Substitutions in a nanobody directed at a cyclophilin-like protein

The target was a cyclophilin-like domain-containing protein from Exiguobacterium.

Target sequence: MEELNVSIRFETNLTAEALQARLPLTLSMQDLHQNEKYFYFDEPFPTNPERVGSIRAGDVMLYGDDCLVLFYKDVETSYAYTRIGRVEDFATLEPLLGSGTVELTFQK

Starting nanobody, numbered sequentially along the chain: QLQLVESGGGLVQAGGSMRLSCAASGFISNYRIGWHRQAPGKQRELVAKISISGTYYDDSVKGRFTISRDNTKNTVYLQMNSLKVEDTAVYYCAATTNDYPNDPTYWGQGTQVTVSS

Co-folded model of the target and the binder:
């Protein structure tokens, strides 16, 4: 399976900083409903959850304290997330994500 | 609905050892299972966690505590060695699935651990 490189434009917060400190990472991300990719870490992150309401394709979020989520569709949600950032050059990445599990290498 | 029952707590001398058990009412193989503790007047804190991919320990217990599980018995263990007075707390077992975003946490009732000097 070919490796896909992802760069994130990070928010300025403790959660985003914690993820940045772990990069680069290659993650095998699972798919939910052809809307988002997700991955559970073993170690918890700092969190500041908010009910964000609306998600844009390219948003990167933390669910709970250990689940990284990359959205690739616009969705409305009642779930709480901590914002991490946005995928840079998402238009290039989007067609390569597919509908199943995908291996992504997060750079920087 | 998963039910969790802790056992194995009690009184122990500082420097001693104790093993806690968390028995689950169903299969736990795909759960993230953690031990949390709460001392009087303090916030509940995560002590250790085990998942299919690895383990996590709080810095205050690394090298002294070991989390393990037996999926055939639906049971998770916390081996606590070199116990200190500051380890005194009610210990709770908690389980959460990797079933984003439907990932509720189930809690046990707790078991008291008291470390005397």

All structures and binding effects described here were predicted by computation, and none was measured.

The first variant, Tyr100→Ser in the nanobody's CDR3, scored far below the starting design. Tyr100 had nestled among target residues Leu32, Glu36, Tyr38, Tyr40, Tyr63, Cys67, Val69 and Tyr81, hydrogen bonding to Glu36 and Tyr81 and, through the backbone, to Tyr40. With serine, no reliable binding arrangement was predicted. Serine keeps a hydroxyl but was probably too short to fill this largely hydrophobic pocket or reach its polar groups. The start remained the working design.

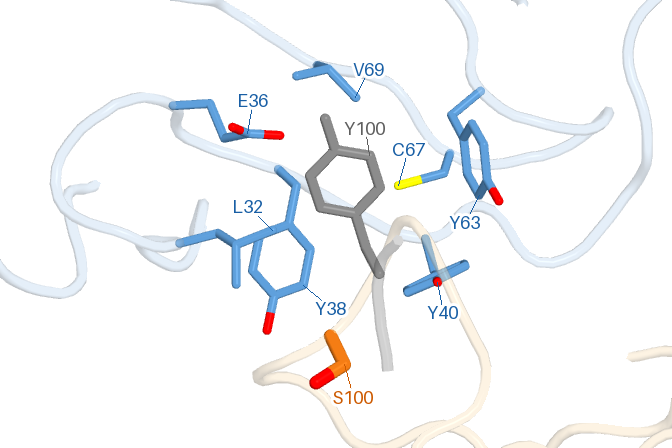
Tyr100→Ser, with the old side chain in gray, the new one in orange and target residues, including Leu32, Glu36, Tyr38, Tyr40 and Tyr63, in blue. The close-ups each come from a single predicted structure, whose polar contacts are dashed; the description keeps to bonds found in a majority of the models.

For Lys49→Arg + Thr97→Ala, the predicted effect was positive. In CDR2, Lys49 had formed a salt bridge with target Asp66, whereas arginine, with its broad guanidinium group, engaged both Asp65 and Asp66. CDR3 position 97 only grazed target Tyr40 before and after. Elsewhere, the nanobody's Arg32 settled against target Asp66, and its Asp103 against target Tyr63. The added salt bridge offered a plausible explanation, although neither substitution was tested alone. This variant became the working design.

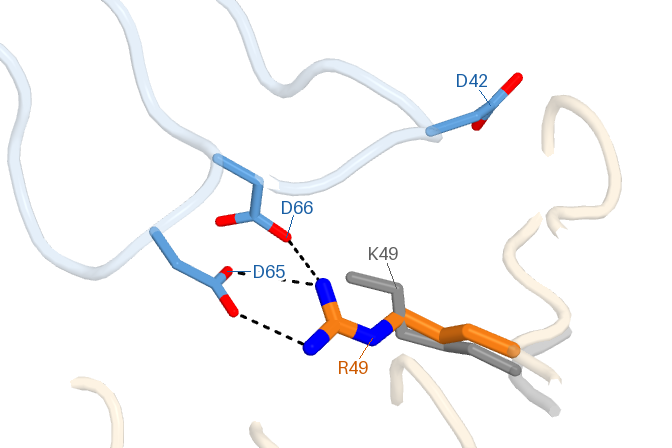
Lys49→Arg beside target Asp42, Asp65 and Asp66.

Tyr100→Trp scored far below the new working design and could not be placed on the target with confidence. Tryptophan is aromatic, but it is bulkier than tyrosine and lacks the hydroxyl suited to target Glu36 and Tyr81. Together with the serine result, this suggested that the pocket required a ring of suitable size with a polar tip.

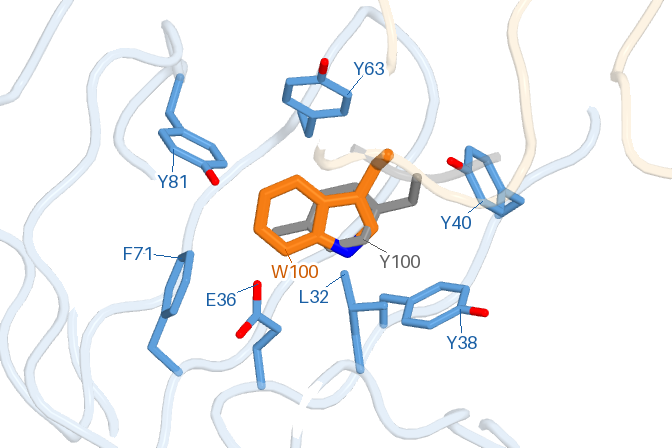
Tyr100→Trp among target Leu32, Glu36, Tyr38, Tyr40, Tyr63, Phe71 and Tyr81.

Arg32→Asp + Asp103→His had a strongly negative predicted effect. Arg32, in CDR1, had rested on target Tyr40 and formed a salt bridge with Asp66, while the nanobody's Asp103 had hydrogen bonded to target Tyr40 and lain against both it and Tyr63. The variant gave no dependable model of the complex. An aspartate at position 32 would be expected to repel target Asp66, but its share of the loss could not be separated from that of the histidine.

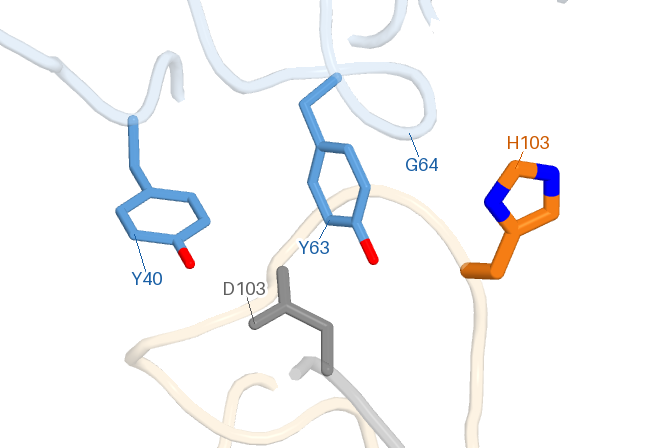
Asp103→His, with the variant laid onto the earlier design's pose, near target Tyr40, Tyr63 and Gly64.

With Ser53→Glu in CDR2, the nanobody scored far below the working design. Ser53 had made a hydrogen bond to Asp42 in a target loop, and after the substitution the binding mode was uncertain. Glutamate replaces a small hydrogen bond donor with a longer, negatively charged side chain, which was probably a poor neighbor for the target's carboxylate.

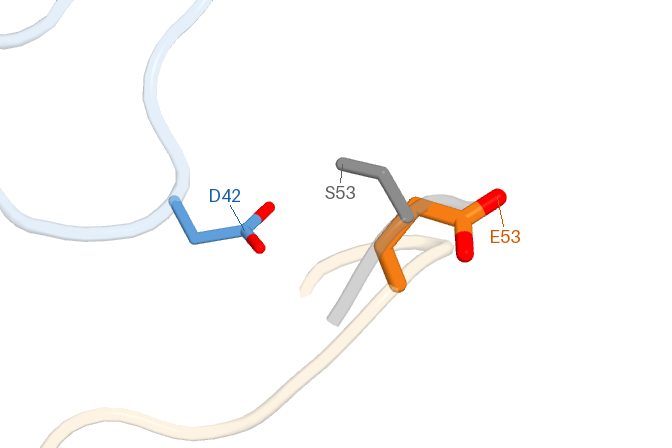
Ser53→Glu next to target Asp42.

The predicted effect of Tyr56→Phe + Asp103→Tyr was large and negative. Tyr56, in CDR2, had leaned on target Glu43 and Pro44, and Asp103 on target Tyr40 and Tyr63. No new contacts could be assigned with confidence. The first substitution removes only a hydroxyl, while the second introduces a large ring that may have crowded the target tyrosines, but either could have been responsible.

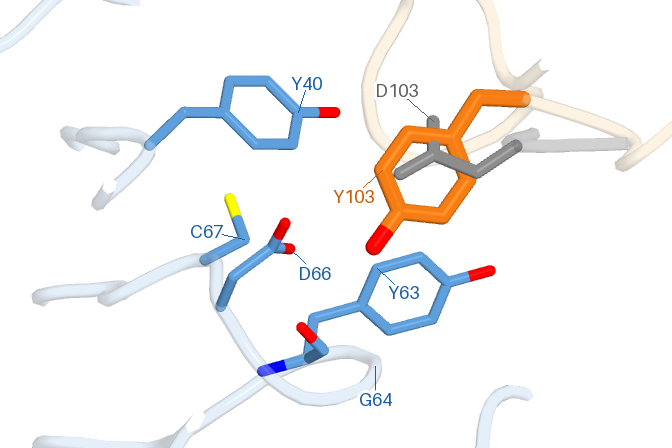
Asp103→Tyr with target Tyr40, Tyr63, Gly64, Asp66 and Cys67.

Ser51→Gly + Pro104→Ile scored far above the working design. Glycine gave up the hydrogen bond from Ser51 to target Asp42, but its CDR2 neighbors Ile52 and Ser53 gained backbone hydrogen bonds to that residue, and Ile52 came to rest on target Tyr40. Some packing was lost, that of Arg32 on target Asp66 and of Asn98 on target Tyr40. CDR3 position 104 made no persistent target contact in either form. Adding a glycine and removing a proline both free the backbone, so either loop may have settled more favorably. Both substitutions were carried forward.

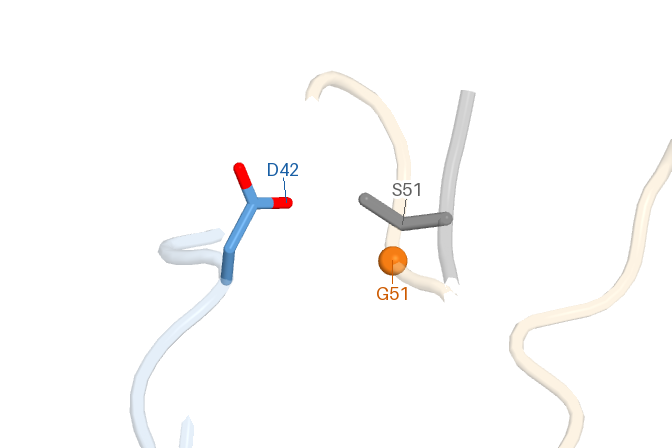
Ser51→Gly beside target Asp42.

Ile52→Asn had a negative predicted effect. Isoleucine had supplied packing against target Tyr40 and a backbone hydrogen bond to Asp42, whereas asparagine held no lasting contact. The nanobody's Ser53 also lost its backbone bond to target Asp42, although Arg32 regained its packing on target Asp66. A branched, nonpolar side chain seemed to seat this part of CDR2 better than a polar amide did.

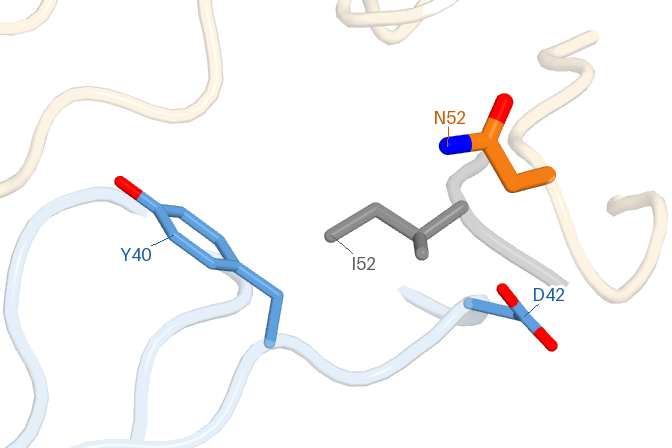
Ile52→Asn with target Tyr40 and Asp42.

The combination Ile52→Asn + Ser53→Gly also scored below the working design. Both new residues merely brushed target Asp42, so the hydrogen bonds from these positions disappeared, along with the isoleucine's contact with target Tyr40. Renewed packing of Arg32 on target Asp66 and of Asn98 on target Tyr40 apparently did not compensate. Ile52 and Ser53 were retained.

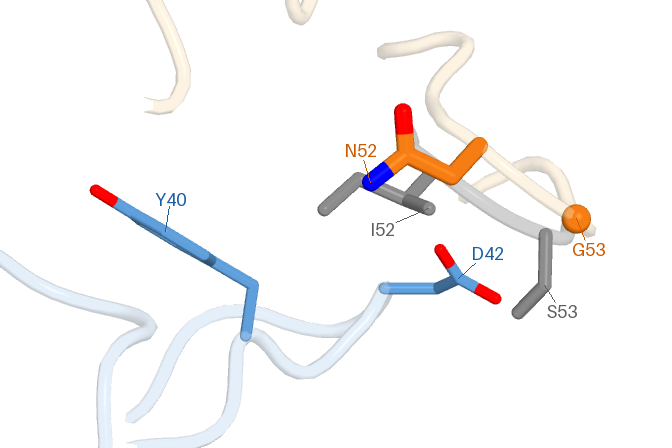
Ile52→Asn + Ser53→Gly near target Tyr40 and Asp42.

Asn98→Phe, in CDR3, scored above the working design. Asparagine had scarcely reached target Tyr40, whereas phenylalanine lay against it, and this pairing of aromatic rings was the likely source of the gain. Arg32 again pressed against target Asp66. There were apparent costs: Ile52 left target Tyr40, the backbone bonds of Ile52 and Ser53 to target Asp42 were lost, and Asp103 came close to the like charge of target Asp66. Those CDR2 contacts were therefore not indispensable in this setting. Phe98 joined the working design.

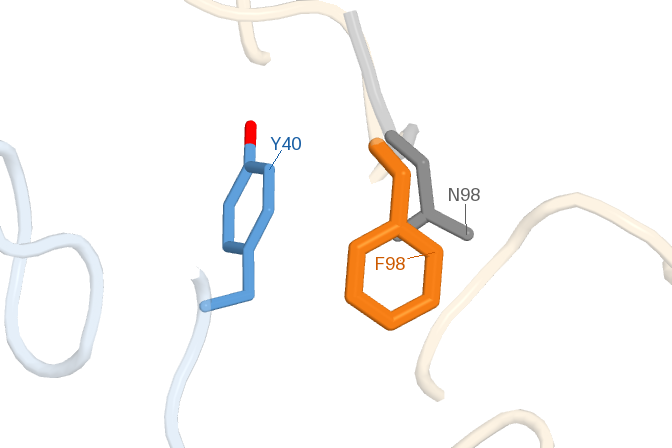
Asn98→Phe beside target Tyr40.

For Arg49→Tyr + Phe98→Met, the predicted effect was strongly negative, and no trustworthy complex emerged. A neutral tyrosine could not reproduce the salt bridges from Arg49 to target Asp65 and Asp66, and methionine offered a flexible chain where a flat ring had met target Tyr40. Either loss, or both, may have mattered.

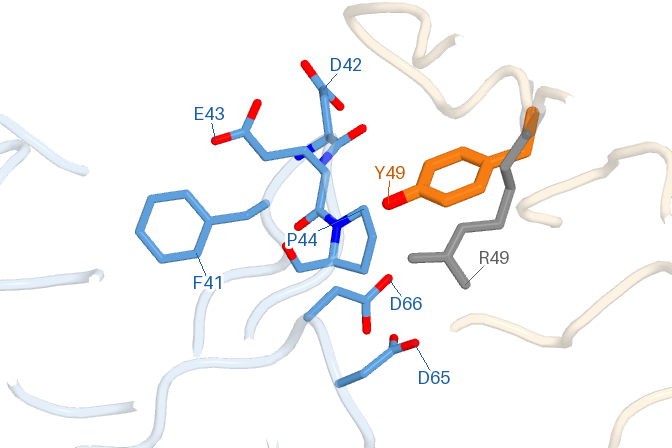
Arg49→Tyr with target Phe41, Asp42, Glu43, Pro44, Asp65 and Asp66.

Arg49→Lys + Phe98→Trp scored far below the working design. Lysine kept the salt bridge to target Asp66 but lost the one to Asp65, while tryptophan still lay on target Tyr40. Target Asp42 even gained hydrogen bonds from the nanobody's Ser53 and the backbone of its Gly54. The result was consistent with a preference for arginine at position 49, and the larger ring may have fitted less well, but the contacts did not fully explain the size of the drop.

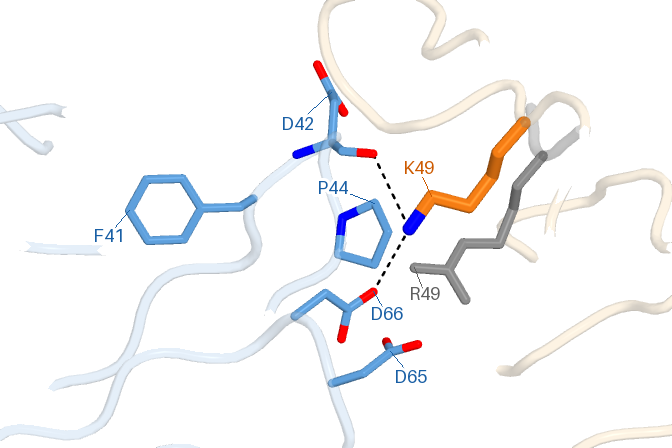
Arg49→Lys near target Phe41, Asp42, Pro44, Asp65 and Asp66.

Tyr56→Arg + Tyr100→Ile produced a large negative predicted effect and left the nanobody's placement unresolved. The pair removed both the ring that had rested on target Glu43 and Pro44 and the ring that had occupied the pocket. Isoleucine is hydrophobic, but its short, branched side chain cannot hydrogen bond to target Glu36 or Tyr81, which probably contributed.

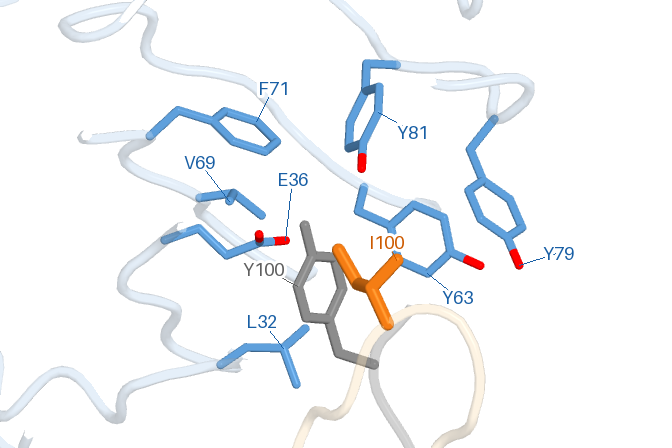
Tyr100→Ile among target Leu32, Glu36, Tyr63, Val69, Phe71, Tyr79 and Tyr81.

The variant carrying Phe98→Asn + Asp103→Pro scored far below the working design, with no convincing fit to the target. Returning to asparagine undid the favorable substitution beside target Tyr40. Asp103 had by then been making a hydrogen bond to target Tyr40 and a backbone hydrogen bond to Tyr63. Proline has neither a carboxylate nor a backbone NH, and it may also have distorted CDR3, though its own effect was not isolated.

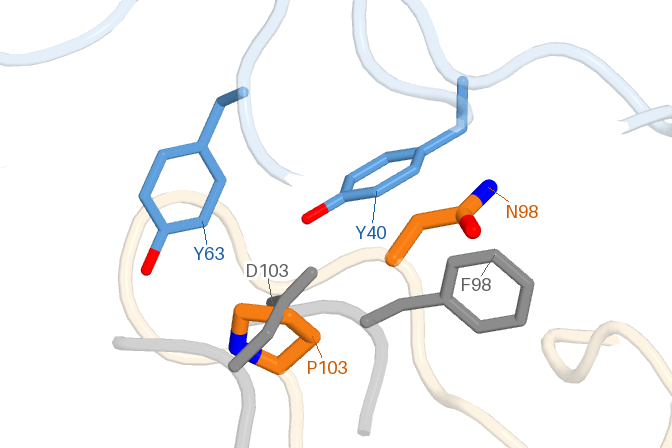
Phe98→Asn + Asp103→Pro beside target Tyr40 and Tyr63.

When Arg49→Asn + Tyr56→Gln was introduced, the predicted effect was again strongly negative. The modelled complex was too uncertain to show new contacts. A short, neutral asparagine could not form salt bridges with target Asp65 and Asp66, and glutamine had no ring to lay on target Glu43 and Pro44, so CDR2 plausibly lost support at both sites.

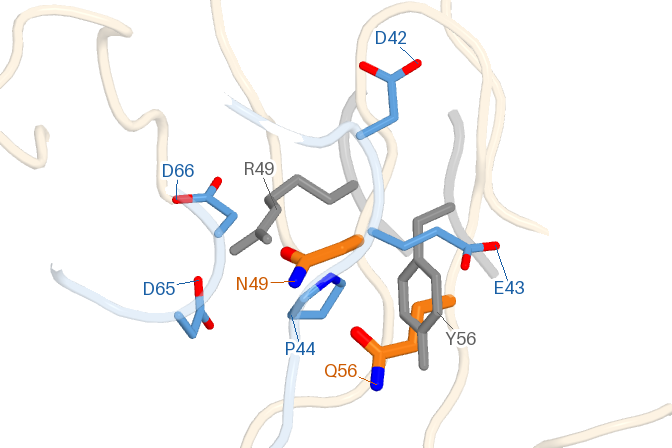
Arg49→Asn + Tyr56→Gln with target Asp42, Glu43, Pro44, Asp65 and Asp66.

Tyr56→Leu + Tyr100→Met scored far below the working design and yielded no well-defined binding geometry. Both replacements are hydrophobic, but neither has the flat face or hydroxyl of tyrosine. Nonpolar bulk alone thus seemed insufficient in the pocket, against target Glu43 and Pro44, or in both places.

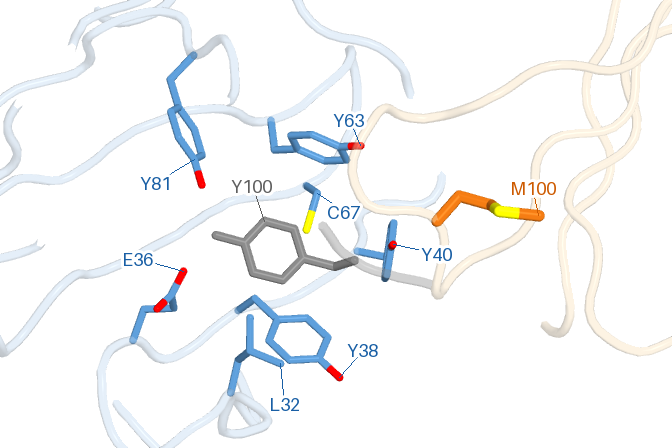
Tyr100→Met, with the variant superimposed on the earlier design's pose, among target residues including Leu32, Glu36, Tyr40, Tyr63 and Tyr81.

The predicted effect of Arg32→Lys + Arg49→Tyr was negative by a wide margin, and the variant could not be reliably positioned. Both arginines had formed salt bridges with target Asp66, and Arg49 had reached target Asp65 as well. Tyrosine removed one positive charge, while lysine kept the other but lacked the flat guanidinium that may have suited target Tyr40. A poorer match to this acidic patch was the likely cause, although lysine at position 32 was never tested alone.

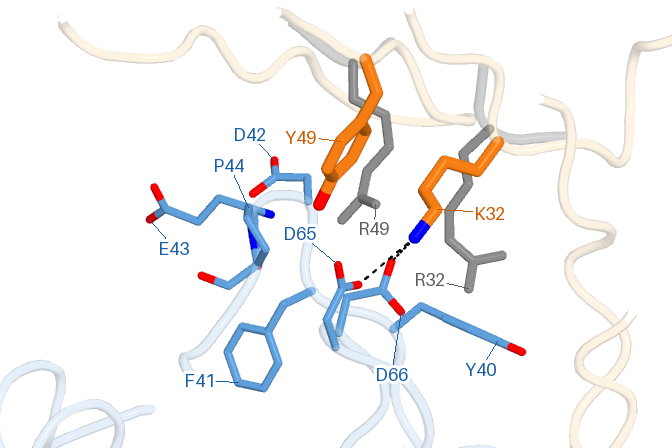
Arg32→Lys + Arg49→Tyr with target residues including Tyr40, Asp42, Asp65 and Asp66.

The best design overall carried Lys49→Arg + Ser51→Gly + Thr97→Ala + Asn98→Phe + Pro104→Ile. It scored far above the start, and its interface was predicted with confidence.

Final sequence: QLQLVESGGGLVQAGGSMRLSCAASGFISNYRIGWHRQAPGKQRELVARIGISGTYYDDSVKGRFTISRDNTKNTVYLQMNSLKVEDTAVYYCAATAFDYPNDITYWGQGTQVTVSS

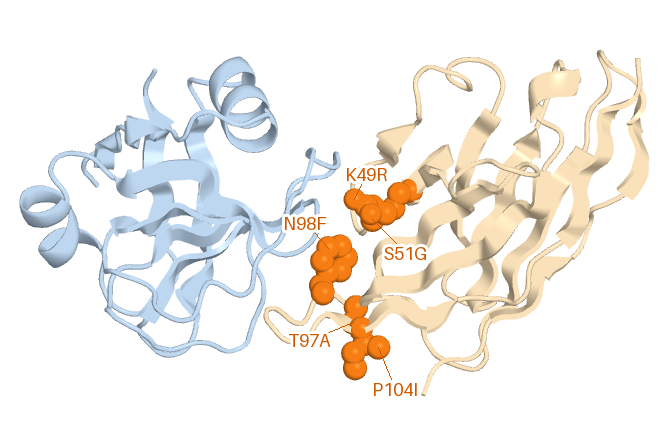
The whole final complex, with the target in pale blue, the nanobody in pale orange and the side chains that differ from the start as orange spheres.

The predictions favored a binder anchored by Tyr100, with its ring in the target's hydrophobic, tyrosine-rich pocket and its hydroxyl reaching target Glu36 and Tyr81. The surrounding CDR3 residues engaged the target's tyrosines: Phe98 and a backbone bond from Asp99 met target Tyr40, Pro101 and Asn102 met target Tyr79, and Asp103 spanned target Tyr40 and Tyr63. The acidic patch of target Asp65 and Asp66 was best served by arginines at nanobody positions 32 and 49. Along the target loop from Asp42 to Pro44, the preferred CDR2 had a nonpolar Ile52, a small, neutral Ser53 and an aromatic Tyr56. Gly51 and Ile104 were favored as a pair, perhaps for the backbone freedom they allowed.

The predictions argued most directly against shrinking or enlarging Tyr100, placing an acid at position 53 beside target Asp42, or exchanging Ile52 for a polar amide. They also favored keeping Arg32, Arg49, Tyr56 and Asp103, with the qualification that the evidence at these positions came only from paired substitutions.